# Refining a nanobody against an excisionase-family DNA binding domain

The target is a DNA binding domain of the excisionase family.

Target sequence: MENLEPRFTTEEVANRYGVKITTVHRWVREGRLTALNLGGNRYGPYVYRPSDLEEFERKTVREAVSI

Starting nanobody, numbered sequentially along the chain: QVQLVESGGGLVQAGGSLRLSCAASGNLFGLFAMGWYRQTPGSQRELVATILLPPSLRAGNTNYVDSVKGRFTISGDNAKNTVYLQMSSLKPEDTAVYYCNLQRFDRDTGGPRQYWGQGTQVTVSS

Folding the sequences together gives this model.
């Protein structure tokens, strides 16, 4: 049996990044942020793995923006 | 509104050291990145070092341009929303204006928002 990563809720992700919950949902719909959809429909519930958050951060926050 | 206050620049001989500080003020929530960029006249501003605040879930929350690795160290004080750049083994090529930068997500759009300090001069003499 595999040990699973801790999971985040959509609210926890929104708080982590300082954004509204609707922004997190949009990121998921746009394919920018990977979520696990436990409900099998567009309403979720969604959970987020730490490894997926790290990848999102790598692509979005850590890459420099040219001036 | 976020404001950045830089300090620690100056004149130093090659081989010397300086420590830059940057304090962020304002309403800061969630994850944000702070760091240092530098610019010489006639060139584009270049990344020097960044750090995530609060730190990410895993190691590797800092990033450096290759030319400063092993000589410069960025660190943060999450309680004070302050970052430091310890610069060692300074070379004349490190002479530049150093700008503090803060990047965060826009709350509504999720797009990037950046804030810049006024810059501090670092001059490394031969």
């Amino acid at each position: 049996m595999e040990n699973l990563e801790p999971r985040f809720t959509t609210e926890e992700v929104a708080n982590r990044y300082g954004v509204k919950i609707t922004t997190v949902h949009r990121w998921v719909r746009e394919g920018r942020l990977t979520a696990l959809n436990l409900g099998g429909n567009r309403y979720g519930p969604y959970v987020y793995r730490p490894s997926d958050l790290e990848e999102f951060e790598r692509k979005t926050v850590r890459e420099a923006v040219s001036i | 509104q976020v404001q950045l206050v830089e300090s620690g620049g100056g004149l130093v001989q090659a081989g010397g050291s300086l420590r830059l500080s940057c304090a962020a003020s304002g309403n800061l929530f969630g994850l944000f990145a702070m760091g240092w960029y530098r610019q010489t006249p006639g060139s584009q501003r270049e990344l020097v070092a960044t750090i995530l605040l609060p730190p990410s879930l895993r190691a590797g929350n800092t990033n450096y341009v290759d030319s400063v690795k092993g000589r410069f160290t960025i660190s943060g004080d999450n309680a004070k929303n302050t970052v430091y750049l310890q610069m060692s083994s300074l070379k004349p090529e490190d002479t530049a204006v150093y700008y503090c930068n803060l990047q965060r997500f826009d709350r509504d759009t999720g797009g990037p928002r950046q804030y810049w300090g006024q810059g501090t001069q670092v001059t490394v003499s031969s």

All structures and binding effects described here are computed predictions, not experimental measurements.

## Step 1

The binder receives glutamate in place of Arg58 (CDR2) and leucine in place of Phe105 (CDR3). Arg58 contacts target Glu54, while Phe105 lies against target Tyr17, Val19, Trp27, Phe56, Thr60 and Val61.

Predicted recognition of the target improves, and this variant becomes the current lead. Glu58 forms salt bridges with the target's own Arg58 and Arg62, and Leu105 rests on Trp27. Charge pairing may explain the gain, but neither mutation is tested alone.

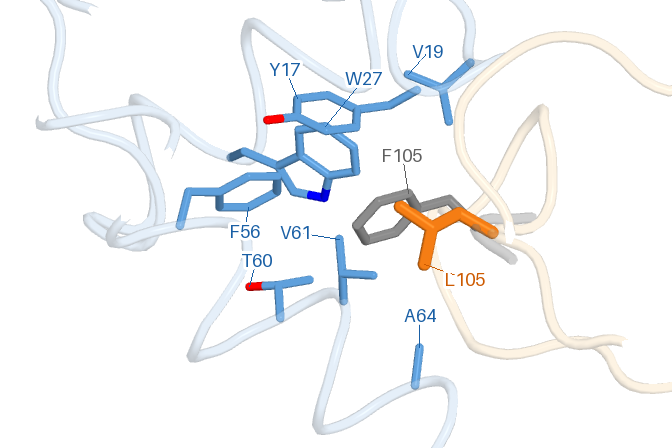
Leucine (orange) in place of binder Phe105 (gray), with target residues including Tyr17, Trp27 and Phe56 in blue. Each close-up shows one of several predicted models, with close polar atoms joined by dashes; only those that persist from model to model count as bonds in the text.

## Step 2

Glutamine goes in place of Leu31 (CDR1) and tyrosine in place of Arg107 (CDR3). Leu31 contacts target Arg16, Tyr17 and Glu57. Arg107 lies along target Val19 and Lys20, with backbone hydrogen bonds to Lys20 and Thr23.

Incorporating both is predicted to reduce affinity sharply, so neither is kept. No reliable complex emerges to show which is responsible.

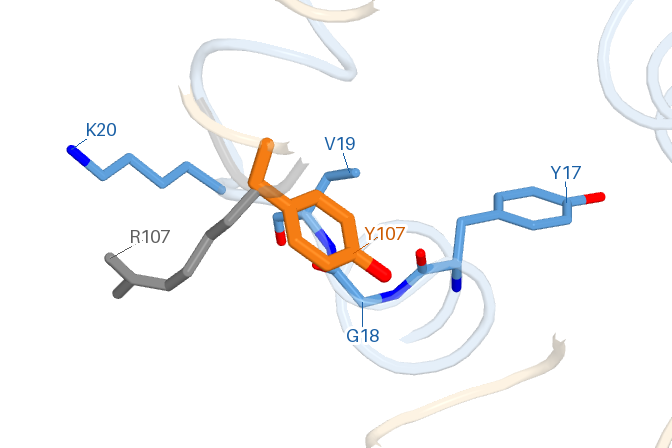
Tyrosine in place of Arg107, overlaid on the earlier pose near target Val19 and Lys20.

## Step 3

Aspartate is tried in place of Pro112, a CDR3 residue resting on target Ala64.

Once it is introduced, the modelled interaction weakens, and proline stays. The binding geometry is uncertain, but a carboxylate may be a poor partner for alanine's methyl group.

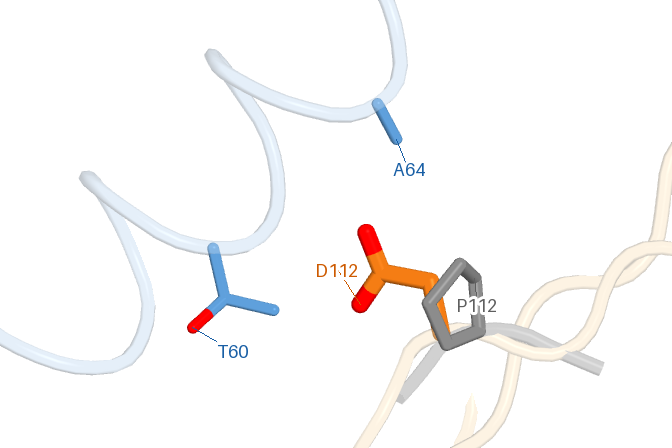
Aspartate in place of Pro112, beside target Thr60 and Ala64.

## Step 4

The mutation is lysine in place of Arg107, which lies against target Val19 and the like-charged Lys20.

The computed effect on binding is strongly unfavorable, and arginine remains. The variant has no dependable pose. Positive charge alone is evidently insufficient, so arginine's reach or flat guanidinium group may matter.

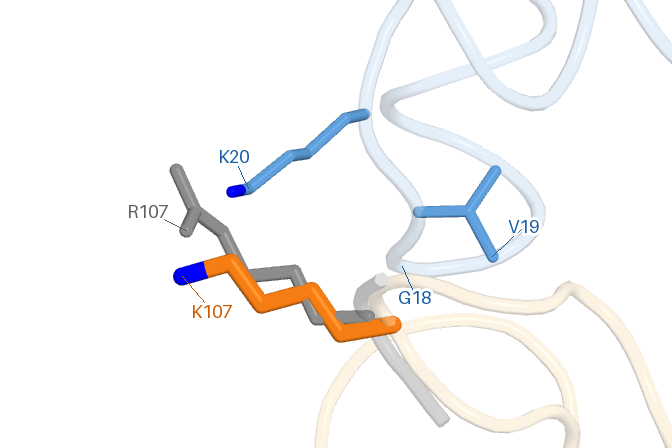
Lysine in place of Arg107, beside target Gly18, Val19 and Lys20.

## Step 5

The binder takes tyrosine in place of Pro112, the neighbor of target Ala64.

Under this mutation, predicted affinity moves steeply downward, and the current lead stands. The complex cannot be modelled confidently; the aromatic ring may be too bulky beside the target helix.

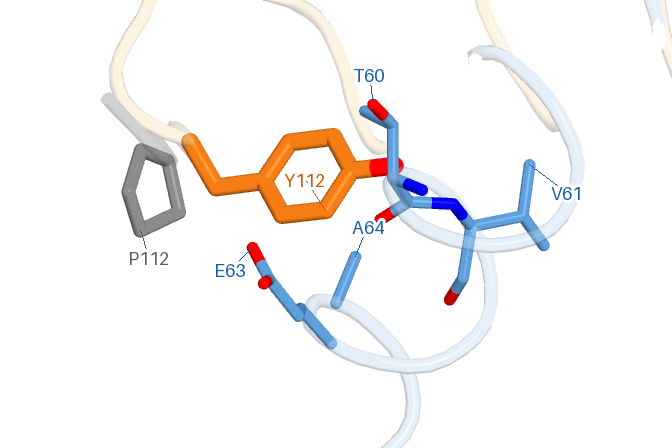
Tyrosine in place of Pro112, with target Thr60, Val61, Glu63 and Ala64.

## Step 6

This step combines aspartate in place of Gly30 (CDR1), isoleucine in place of Leu57 (CDR2) and serine in place of Arg107. Gly30 grazes target Asn15 through Gly18, Leu57 meets target Arg16, Leu53 and Glu54, and Arg107 contacts target Val19, Lys20 and Thr23.

The variant's predicted grip loosens greatly, and all three are dropped. No trustworthy pose separates their effects, although step 4 suggests that losing arginine could suffice.

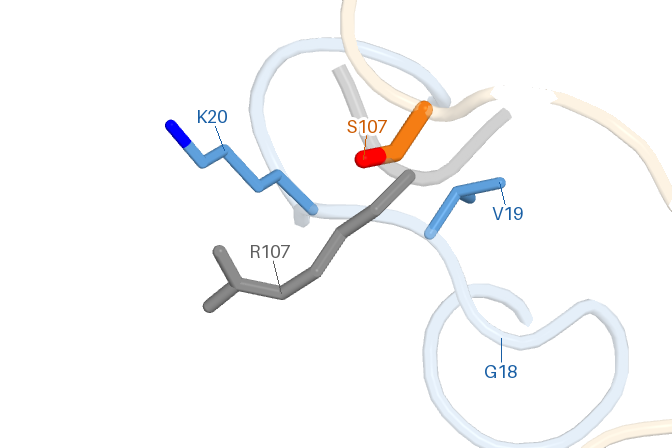
Serine in place of Arg107, superimposed on the earlier pose near target Val19 and Lys20.

## Step 7

Aspartate goes in place of Ser56, a CDR2 residue that only brushes target Arg16 and Glu57.

Predicted recognition is poorer than in the current lead, which keeps serine. Repulsion from Glu57 is plausible, though the variant's placement is too uncertain to confirm it.

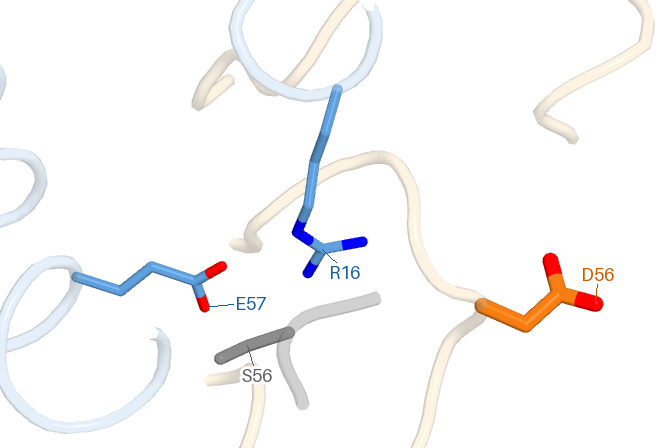
Aspartate in place of Ser56, overlaid on the earlier pose with target Arg16 and Glu57.

## Step 8

Leucine is tested in place of Pro112, which sits against target Ala64.

Incorporating it is expected to reduce affinity, so it is set aside. No convincing pose results. Since even a nonpolar replacement loses ground, proline's rigidity may help shape CDR3 in this background.

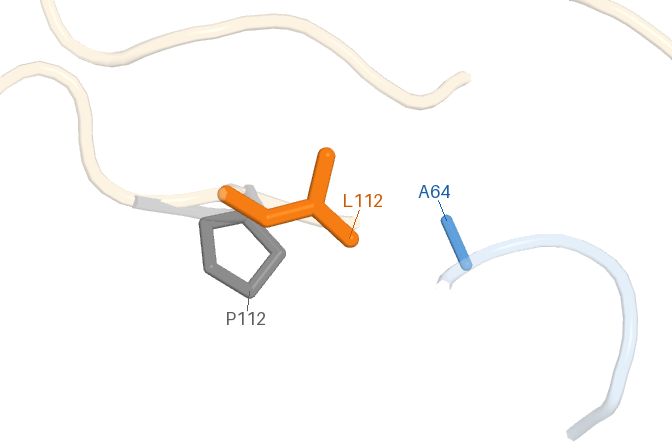
Leucine in place of Pro112, next to target Ala64.

## Step 9

CDR3 receives lysine in place of Gln103 and proline in place of Thr109. Gln103 touches target Val65 and hydrogen-bonds to its backbone, while the backbone of Thr109 bonds to target Arg26.

With both introduced, the computed interaction weakens, and the pair is discarded. The binding mode is unresolved. Lysine may bring charge too near valine, or proline may distort the loop.

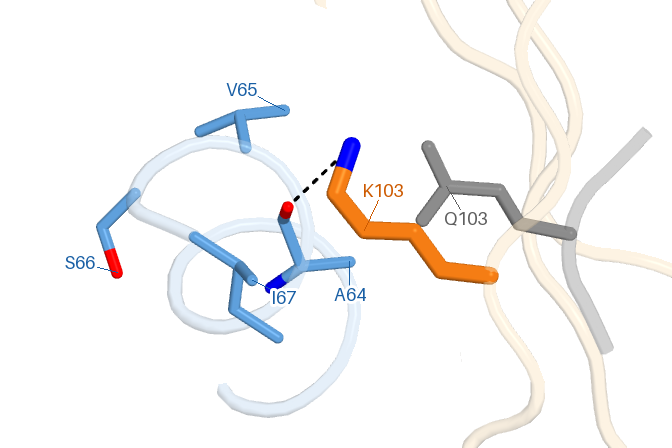
Lysine in place of Gln103, near target Ala64 through Ile67.

## Step 10

Asparagine in place of Gln103 shortens the side chain that hydrogen-bonds to target Val65.

The predicted effect on binding is favorable, making this the current lead. Asn103 loses the hydrogen bond but still touches Val65. Binder Leu105 now reaches target Tyr17 and Val19, and the backbone of binder Gly60 bonds to target Arg62. The shorter amide perhaps lets the binder settle closer.

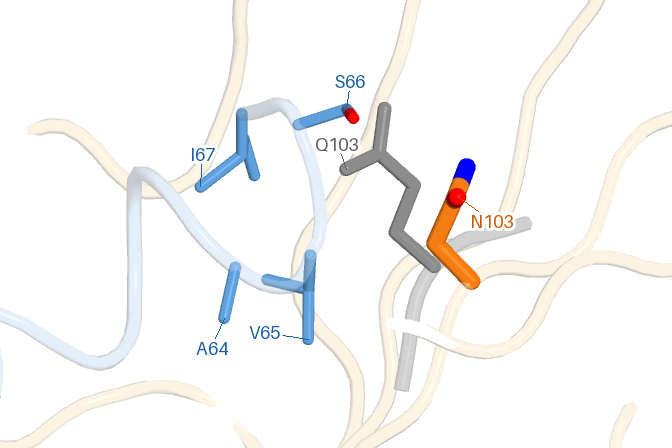
Asparagine in place of Gln103, near target Ala64 through Ile67.

## Step 11

Leucine in place of Pro112 is now tried alongside Asn103. The proline still rests on target Ala64.

Modelled affinity moves far downward, and proline is retained. With no credible pose to inspect, lost loop rigidity remains a tentative explanation.

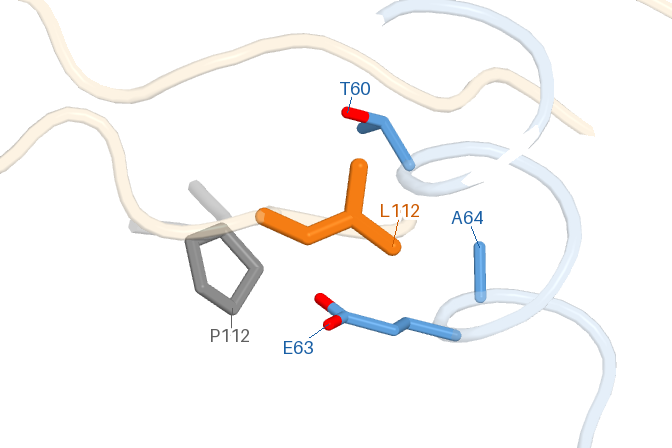
Leucine in place of Pro112, with target Thr60, Glu63 and Ala64.

## Step 12

Valine goes in place of Leu105, which nestles among target Tyr17, Val19, Trp27, Val61 and Val65.

The predicted grip loosens markedly, so leucine stays. No reliable structure is obtained, but valine, shorter and branched nearer the backbone, probably fills this hydrophobic patch less well.

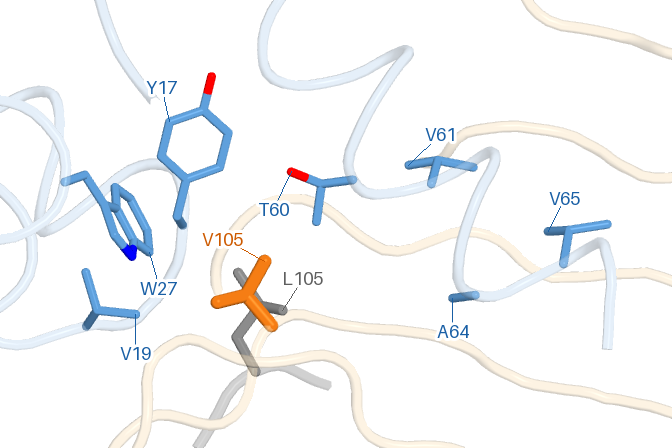
Valine in place of Leu105, among target residues including Tyr17, Val19 and Trp27.

## Step 13

The binder takes methionine in place of Leu57 and glutamate in place of Gly110 (CDR3). Leu57 contacts target Arg16, Leu53, Glu54 and Glu57, while Gly110 skims target Val19, Thr23, Arg26 and Trp27.

Computed recognition is much poorer than in the current lead, and neither mutation is kept. The pose is undetermined. Position 110 may lack room for a side chain, though methionine could also contribute.

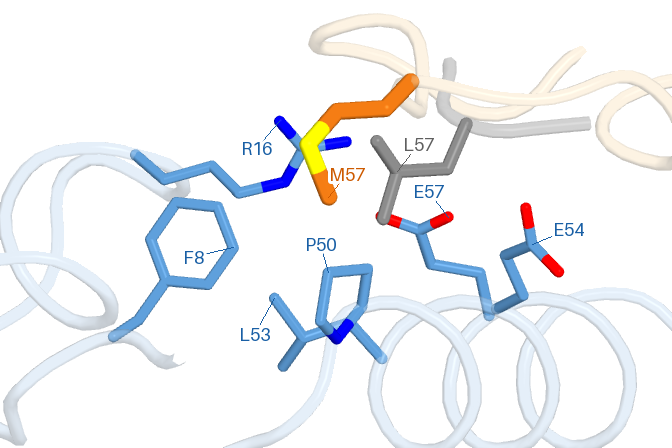
Methionine in place of Leu57, near target Arg16, Leu53, Glu54 and Glu57.

## Step 14

Leucine is introduced in place of Pro54, a CDR2 residue with no consistent target contact.

Incorporating it is predicted to boost affinity, and the variant becomes the current lead. The pose shifts, and Leu54 meets target Glu57. Binder Phe32 reaches target Thr60 and Ala64, and binder Leu52 reaches target Val61. Meanwhile, binder Leu31 releases target Arg16 and Tyr17, and binder Ala33 leaves target Val65. The new packing along the helix seemingly outweighs these losses.

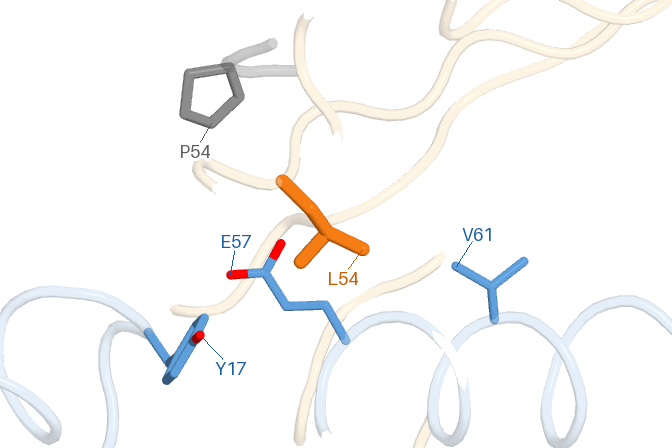
Leucine in place of Pro54, with the old binder overlaid on the new pose near target Tyr17, Glu57 and Val61.

## Step 15

Glutamate goes in place of Gly111, a CDR3 residue in glancing contact with target Arg32.

Once it is introduced, the predicted interaction weakens, and glycine stays. Yet Glu111 forms a salt bridge with Arg32, and binder Leu57 gains contact with target Glu54. These contacts do not explain the loss.

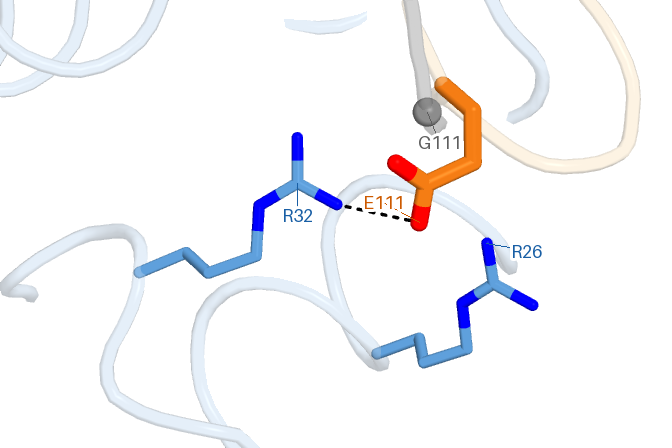
Glutamate in place of Gly111, with target Arg26 and Arg32.

## Step 16

Glycine in place of Ser56 accompanies glutamine in place of Arg107. Ser56 now hydrogen-bonds to target Arg16 and Glu57 and touches Glu54; Arg107 engages target Val19, Lys20 and Thr23.

The modelled effect is highly unfavorable, and both are rejected. No dependable pose emerges. The result fits the other Arg107 replacements, although losing serine's hydrogen bonds may add to it.

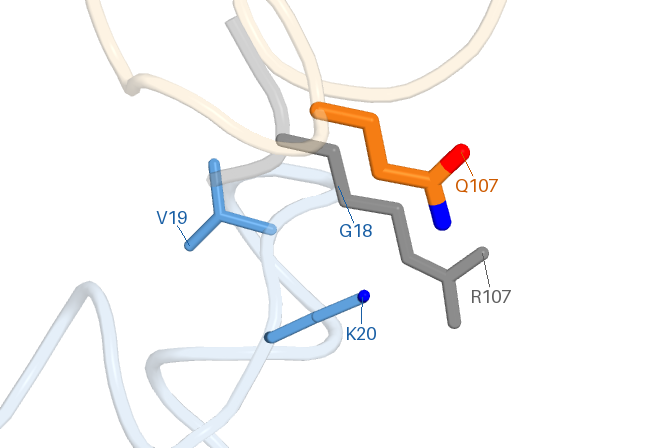
Glutamine in place of Arg107, beside target Gly18, Val19 and Lys20.

## Step 17

The binder receives isoleucine in place of Ala33 (CDR1), glutamate in place of Gly111 and leucine in place of Pro112. Ala33 has no stable contact, Gly111 grazes target Arg32, and Pro112 touches target Ala64.

Under these mutations, predicted affinity moves upward, and all three join the current lead. In a shifted pose, Ile33 covers target Thr60, Val61 and Ala64, while Leu112 meets Thr60, Glu63 and Ala64. Glu111 pairs with target Arg32, despite lying near the like-charged Glu63. Binder Leu31, Leu47 and Leu52 gain contacts, while Phe32 and Leu54 lose some.

Glu111 and Leu112 each lower predicted affinity alone, so the mutations appear to depend on their context, perhaps through the new pose. Ile33 is never tested separately and cannot take sole credit.

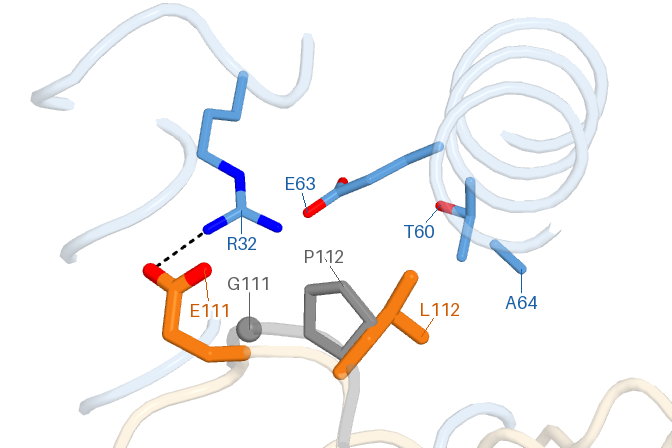
Leucine in place of Pro112 and glutamate in place of Gly111, with target Arg32, Thr60, Glu63 and Ala64.

## Step 18

Glycine is tried alone in place of Ser56, which now has no persistent target contact.

The predicted grip neither tightens nor loosens appreciably, and serine is kept. Glycine makes no lasting contact either, suggesting that this side chain matters little in the present pose.

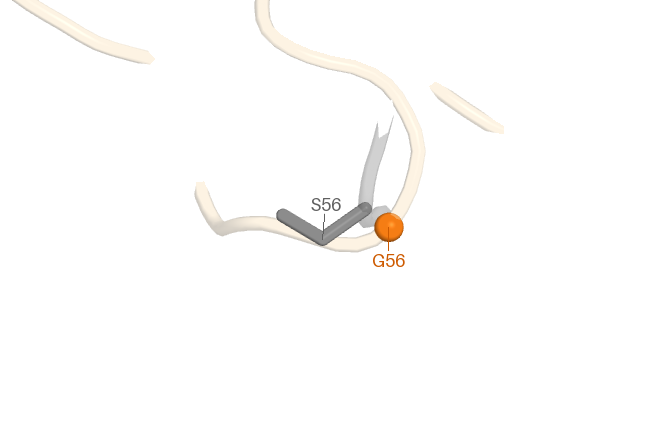
Glycine in place of Ser56, with no target residue near enough to draw.

## Step 19

Alanine goes in place of Leu52 (CDR2) and valine in place of Leu112. Leu52 lies against target Glu57 and Val61, and Leu112 against target Thr60, Glu63 and Ala64.

Predicted recognition is far poorer than in the current lead, so both leucines remain. Ala52 loses Glu57 and Val112 loses Thr60. Among other rearrangements, binder Ile33 leaves target Thr60 and binder Leu47 leaves target Val65. The smaller side chains probably cover the helix less well, though their effects cannot be separated.

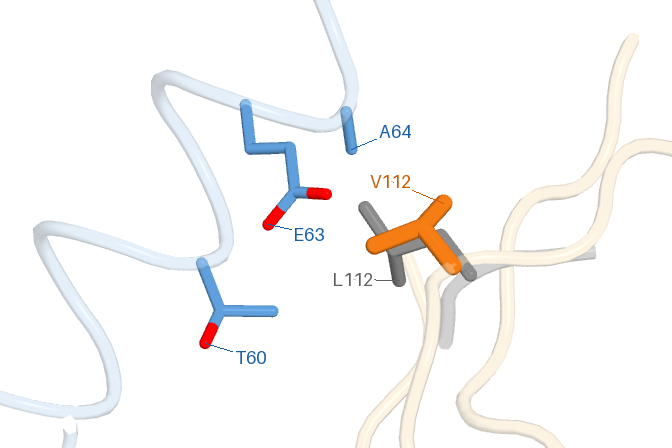
Valine in place of Leu112, with target Thr60, Glu63 and Ala64.

## The final design

The best design comes from step 17 and is predicted to bind far better than the starting nanobody. It carries Ile33, Leu54, Glu58, Asn103, Leu105, Glu111 and Leu112.

Final sequence: QVQLVESGGGLVQAGGSLRLSCAASGNLFGLFIMGWYRQTPGSQRELVATILLLPSLEAGNTNYVDSVKGRFTISGDNAKNTVYLQMSSLKPEDTAVYYCNLNRLDRDTGELRQYWGQGTQVTVSS

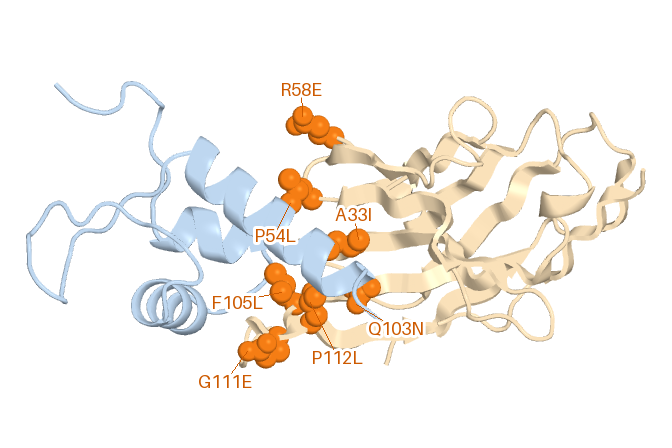
The final complex, with the target pale blue, the binder pale orange and side chains that differ from the start as orange spheres.

## What this target wants from a binder

The predictions favor substantial aliphatic side chains along the target helix from Glu57 to Val65, supplied by binder Ile33, Leu47, Leu52 and Leu112, with the short amide of Asn103 alongside. Binder Leu31, Leu54 and Leu105 gather around target Tyr17, and Leu105 also reaches target Trp27.

They also favor preserving the polar stretch of CDR3. Binder residues 107 to 110 make backbone hydrogen bonds to target Lys20, Thr23, Arg26 and Arg32, while binder Asp108 and Glu111 form salt bridges with target Lys20 and Arg32, respectively.

The models disfavor replacing binder Arg107, even with lysine, shortening Leu105 to valine, or trimming Leu52 and Leu112 together. Aspartate at binder position 56 or 112 and tyrosine at 112 also fare poorly where tested. Glu111 and Leu112 are favored only when introduced together with Ile33, so the three are best kept as a set.